Mutations in an antibody Fv against a bacterial YdhG-like domain-containing protein

Target sequence: MIDEKVDQLLQELQITNPERYELVQAARNAIYSVVPNATERVMYGGFMFSGDAQFCGVFAYREHVSVEFGRGCDLPDPRGVLEGSGKLRRHIRLVSIADITGKFLEQYVDAAYRNSKLT

Starting Fv, numbered sequentially along each chain: VH: EVQLVESGAEVKKPGSSVKVSCKASGGSFSNVAISWVRQAPGQGLEWMGRILPIYGTTRYAQKFQGRVTITADESTSTAYMELSSLRSEDTAVYYCARRNLPSGGYALDYWGQGTTVTVSS VL: QSALTQPASVSGSLGQSVTISCTGTSSNIGAYGAVSWYQQHPGKAPNLMIYDNKRASGVSNRFSGSKSGNTASLTISGLQAEDEADYYCSSLDSPFYWVFGGGTKLTVL

All structures and mutation effects described here were predicted computationally rather than measured.

Mutant 1. Light-chain Phe96, which lay against target Val34, Glu106, Gln107 and Asp110, was changed to Asn. The mutant underperformed the starting baseline by a wide margin in silico. No reliable complex emerged, probably because a small polar amide could not cover the surface that the ring had buried.

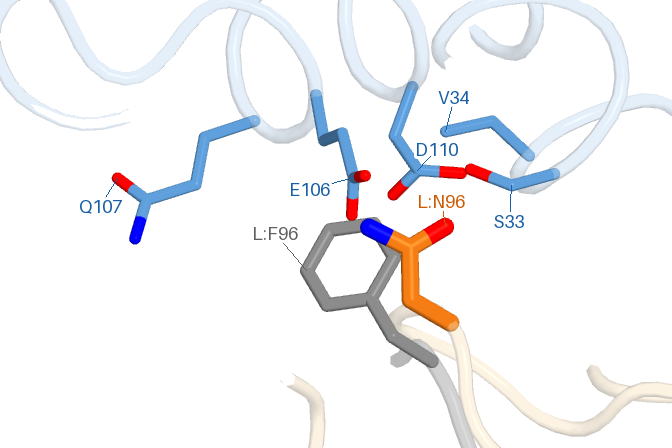
Light-chain Phe96 (gray) to Asn (orange), with target Val34, Glu106, Gln107 and Asp110 in blue. Dashes in these pictures mark polar contacts in a single prediction; the text goes by what most predictions agree on, which may be fewer bonds.

Mutant 2. Heavy-chain Leu52 to Phe and Pro102 to Tyr were combined with light-chain Tyr32 to Phe. The leucine and proline had only grazed the target around Asn29, while the tyrosine hydrogen-bonded to target Asp110 and Arg114 and leaned on Tyr113. A much weaker binder was expected. Its placement was uncertain, and although removing the hydroxyl may have hurt, no single mutation could be blamed.

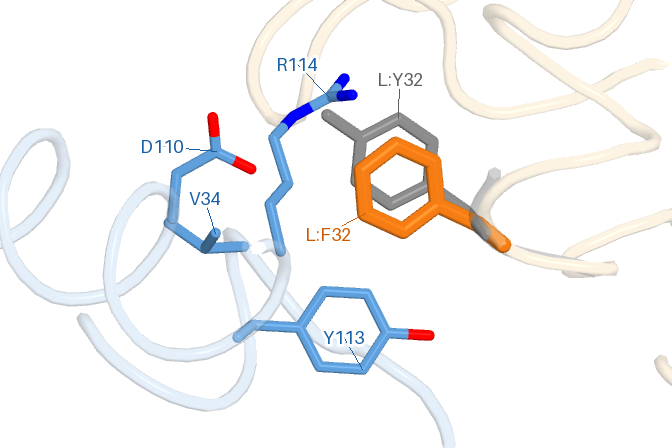
Light-chain Tyr32 to Phe, overlaid on the baseline pose near target Asp110, Tyr113 and Arg114.

Mutant 3. Heavy-chain Ile54 to Thr and Pro102 to Tyr came with light-chain Ala34 to Val. On the target, the isoleucine had touched Gln25 and Ala26, the proline had skimmed Ile2, Arg28, Asn29 and Tyr32, and the alanine had met Pro36. This combination outperformed the baseline in silico and replaced it. The new tyrosine rested against target Ile2, Arg28 and Tyr32 and hydrogen-bonded to Asn29. The valine reached target Asn37, the threonine made no lasting contact, and heavy-chain Tyr55 traded target Ile100 for Asn29. The new ring plausibly filled vacant space, though its contribution was not isolated.

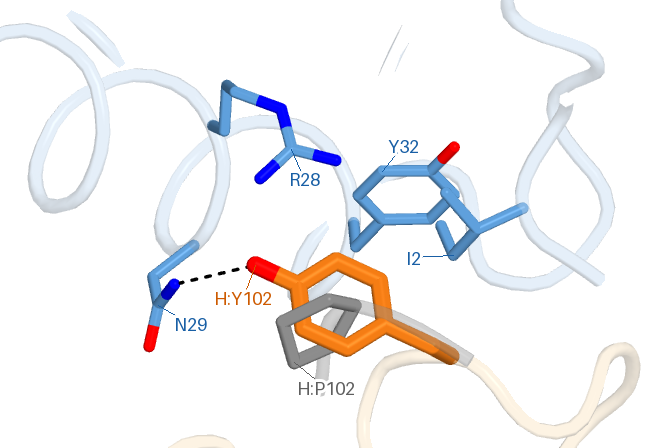
Heavy-chain Pro102 to Tyr, with target Ile2, Arg28, Asn29 and Tyr32.

Mutant 4. Heavy-chain Arg99, in marginal contact with target Tyr32, Ser33 and Pro36, was changed to Lys. The result was expected to be a weaker binder. Lysine settled against target Pro36, but light-chain Phe96 lost target Val34. Because the charge was preserved, arginine's reach or its forked hydrogen-bonding group probably mattered.

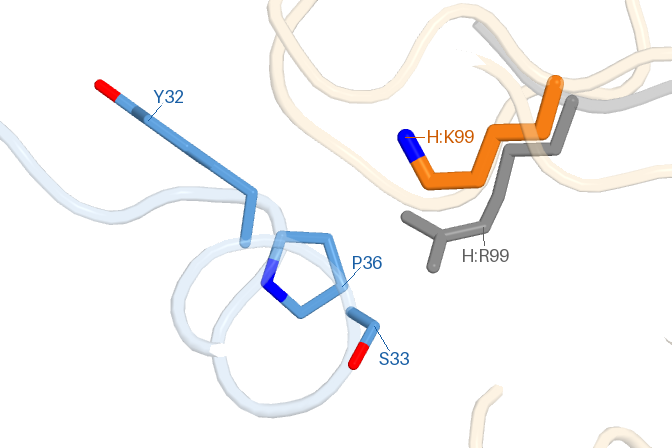
Heavy-chain Arg99 to Lys, with target Tyr32, Ser33 and Pro36.

Mutant 5. Light-chain Trp98, which rested on target Pro36, was changed to Leu. In silico the mutant outperformed the baseline, and the mutation was kept. Leucine made no consistent target contact, so the contacts did not explain the gain.

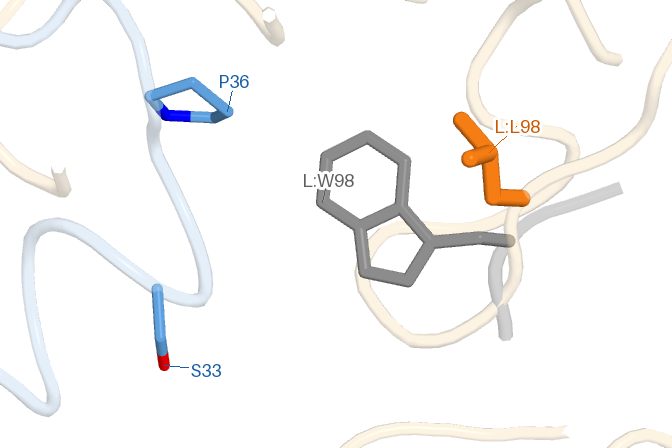
Light-chain Trp98 to Leu, with target Ser33 and Pro36.

Mutant 6. Heavy-chain Arg99, now hydrogen-bonded to the backbone of target Tyr32 and lying against Pro36, was changed to Val. This mutant severely underperformed in silico. It could not be placed reliably, consistent with a short, nonpolar side chain being unable to bond to that backbone.

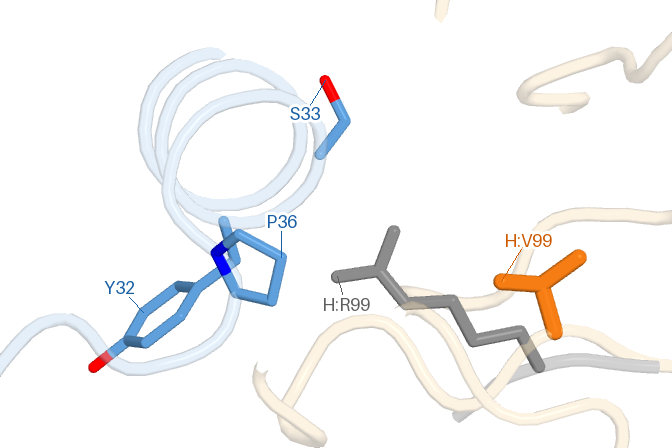
Heavy-chain Arg99 to Val, overlaid on the baseline pose near target Tyr32, Ser33 and Pro36.

Mutant 7. Heavy-chain Arg59, which formed a salt bridge with target Glu106, was changed to Leu. Expected to be a stronger binder, this mutant became the baseline. Leucine had no stable target contact, leaving the reason unclear. The bridge may have been dispensable because heavy-chain Arg50 also paired with that glutamate.

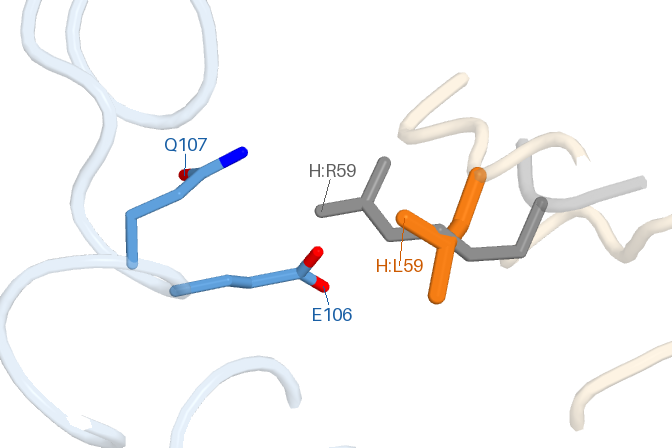
Heavy-chain Arg59 to Leu, with target Glu106 and Gln107.

Mutant 8. Heavy-chain Thr57, at the fringe of target Ile100, Thr101 and Glu106, was changed to Pro. It performed about level with the baseline in silico and was not kept. Proline met target Ile100, and heavy-chain Tyr55 and Tyr106 gained hydrogen bonds to target Glu22 and the Val34 backbone, respectively. Lost contacts with target Arg28, Pro36 and Tyr113 may have offset these gains.

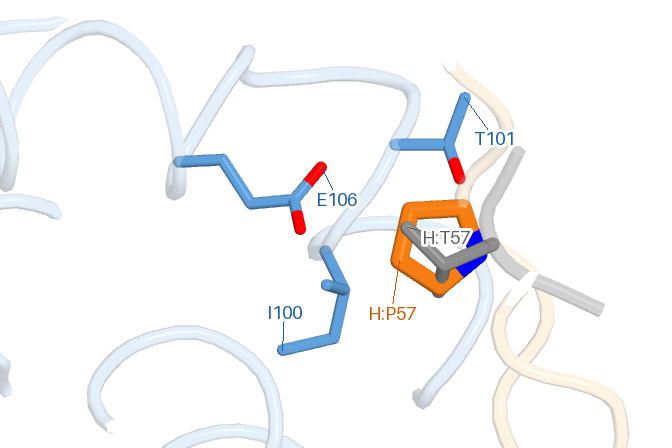
Heavy-chain Thr57 to Pro, with target Ile100, Thr101 and Glu106.

Mutant 9. Heavy-chain Gly104 to Trp accompanied light-chain Ala31 to Met and Tyr32 to Trp. The glycine had brushed target Pro36 and Asn37, the alanine's backbone had hydrogen-bonded to target Tyr113, and the tyrosine had touched that same ring while bonding to target Asp110. The expectation was a far weaker binder. The Fv adopted a different pose, with the methionine on target Gln107 and the light-chain tryptophan contacting target Pro78, Arg79, Gln107 and Tyr108. The heavy-chain tryptophan found no steady partner. Together, the larger side chains may not have fitted the original site.

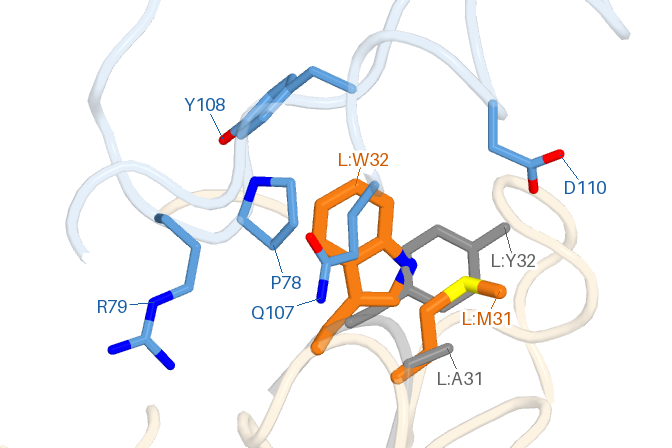
Light-chain Tyr32 to Trp and Ala31 to Met, with the baseline overlaid on the new pose near target Pro78, Arg79, Gln107 and Tyr108.

Mutant 10. Heavy-chain Leu101, nestled against target Asn29 and Ser33, was changed to Arg. In silico, it underperformed greatly. No dependable pose was found, suggesting that a long, charged side chain could not reproduce leucine's fit against this helix.

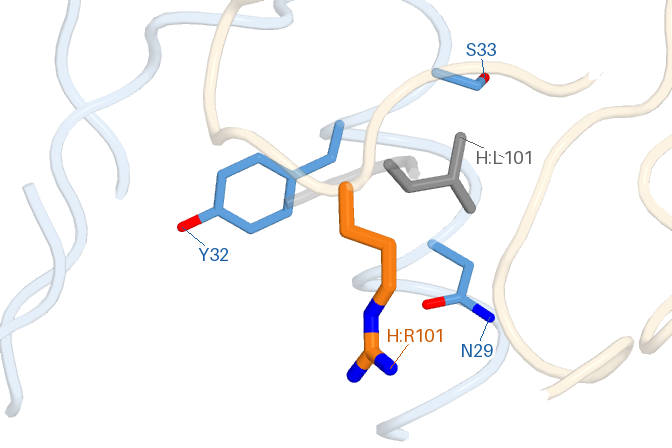
Heavy-chain Leu101 to Arg, overlaid on the baseline pose near target Asn29, Tyr32 and Ser33.

Mutant 11. Heavy-chain Arg99 to Met joined light-chain Leu92 to Phe and Phe96 to His. The arginine had hydrogen-bonded to the target backbone at Tyr32 and Ser33 and, like the leucine, touched target Pro36. The original phenylalanine had covered target Val34, Glu106, Gln107 and Asp110. This mutant was expected to be a much weaker binder. Its pose was unresolved, and lost hydrogen bonds, crowding or a more polar ring could each have contributed.

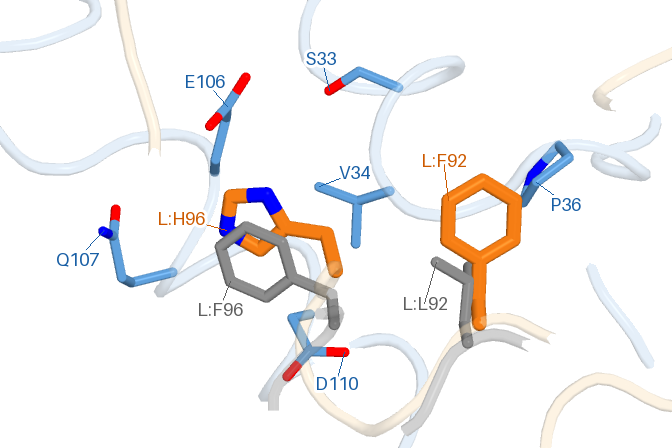
Light-chain Phe96 to His and Leu92 to Phe, overlaid on the baseline pose near target Val34, Pro36, Glu106 and Asp110.

Mutant 12. Heavy-chain Leu101, in contact with target Asn29 and Ser33, was changed to Ser. The mutant underperformed the baseline sharply in silico. It yielded no trustworthy complex. With both small serine and long arginine disfavored, the position seemed to need leucine's nonpolar bulk, despite its polar neighbors.

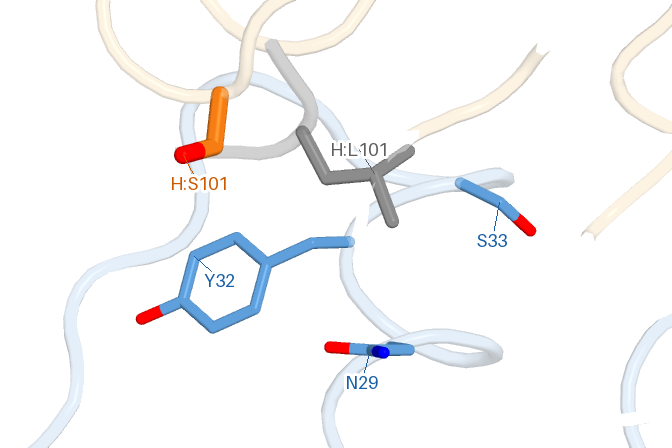
Heavy-chain Leu101 to Ser, overlaid on the baseline pose near target Asn29, Tyr32 and Ser33.

Mutant 13. Light-chain Tyr32, hydrogen-bonded to target Asp110 and resting on Tyr113, was changed to Trp on its own. A far weaker binder was expected. Tryptophan lay against target Asp110, Tyr113 and Arg114 without making that bond. Light-chain Ala31 also lost its backbone bond to target Tyr113, and heavy-chain Arg99 and light-chain Val34 lost target Pro36. The larger ring, lacking a hydroxyl, apparently unsettled its surroundings.

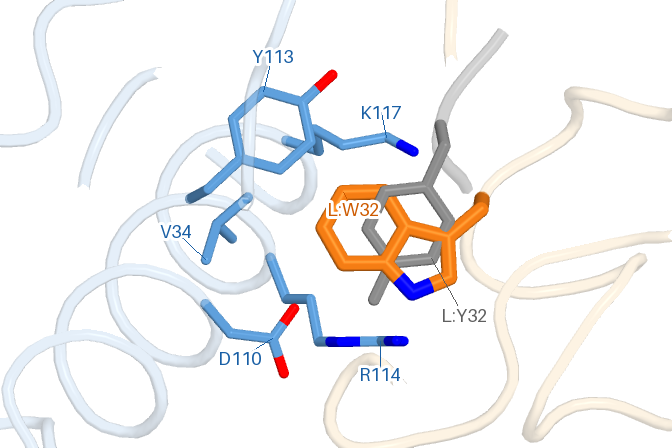
Light-chain Tyr32 to Trp, with target Asp110, Tyr113 and Arg114.

Mutant 14. Heavy-chain Asn31 to Arg and Tyr102 to Arg were made alongside light-chain Ser94 to Leu. Both heavy-chain residues had hydrogen-bonded to target Asn29, the tyrosine also covering Ile2, Arg28 and Tyr32, while the serine had just reached target Arg114. The combination underperformed heavily in silico. No clear pose emerged. Losing the ring and adding positive charge near target Arg28 were plausible but unseparated causes.

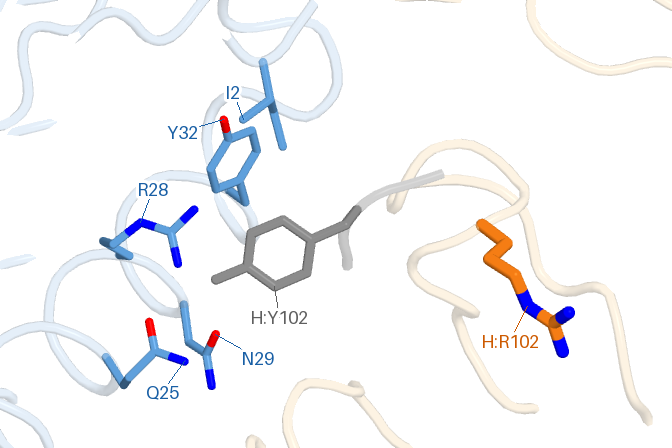
Heavy-chain Tyr102 to Arg, overlaid on the baseline pose near target Ile2, Arg28, Asn29 and Tyr32.

Mutant 15. The heavy-chain mutations were Arg50 to Asp, Arg99 to Gly and Gly104 to Ser. The first arginine had bonded to target Ser33 and Glu106, the second had held the target backbone at Tyr32 and Ser33, and the glycine had skimmed target Pro36 and Asn37. The result was expected to be a much weaker binder. The Fv shifted pose, with the aspartate forming a salt bridge to target Arg79, the serine grazing target Glu106 and Gln107, and the new glycine disengaged. Charge reversal beside target Glu106 and the lost backbone bonds may both have disfavored the original arrangement.

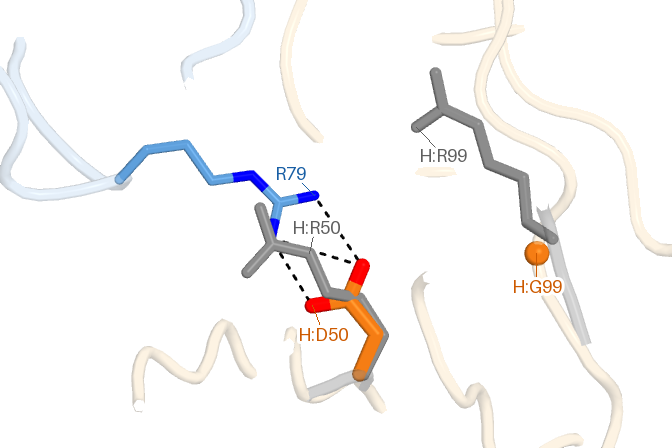
Heavy-chain Arg50 to Asp and Arg99 to Gly, with the baseline overlaid on the new pose near target Arg79.

The best design was mutant 7, carrying heavy-chain Ile54 to Thr, Arg59 to Leu and Pro102 to Tyr, plus light-chain Ala34 to Val and Trp98 to Leu. It far outperformed the starting Fv in silico, with a confidently predicted interface.

Final Fv: VH: EVQLVESGAEVKKPGSSVKVSCKASGGSFSNVAISWVRQAPGQGLEWMGRILPTYGTTLYAQKFQGRVTITADESTSTAYMELSSLRSEDTAVYYCARRNLYSGGYALDYWGQGTTVTVSS VL: QSALTQPASVSGSLGQSVTISCTGTSSNIGAYGVVSWYQQHPGKAPNLMIYDNKRASGVSNRFSGSKSGNTASLTISGLQAEDEADYYCSSLDSPFYLVFGGGTKLTVL

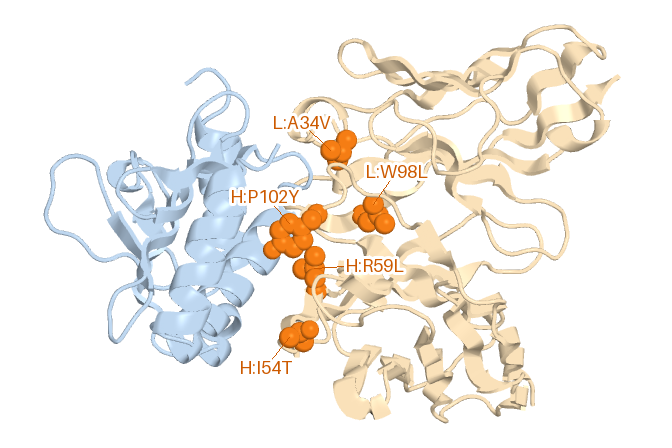
The final complex, with the target pale blue, the Fv pale orange and the mutated side chains as orange spheres.

The predictions most directly favored four side chains: heavy-chain Arg99 donating hydrogen bonds to the target backbone at Tyr32 and Ser33, nonpolar heavy-chain Leu101 against target Asn29 and Ser33, light-chain Tyr32 bonding to target Asp110, and aromatic light-chain Phe96 between target Val34 and the Glu106 to Asp110 stretch. With support only from combined mutations, they also favored a tyrosine ring at heavy-chain 102 and a positive charge at heavy-chain 50, facing target Glu106. They disfavored even conservative swaps at heavy-chain 99 and light-chain 32, and polar replacements at heavy-chain 101 and light-chain 96. Not every contact needed preserving, since leucine was preferred at heavy-chain 59 and light-chain 98 despite giving up a target contact at each.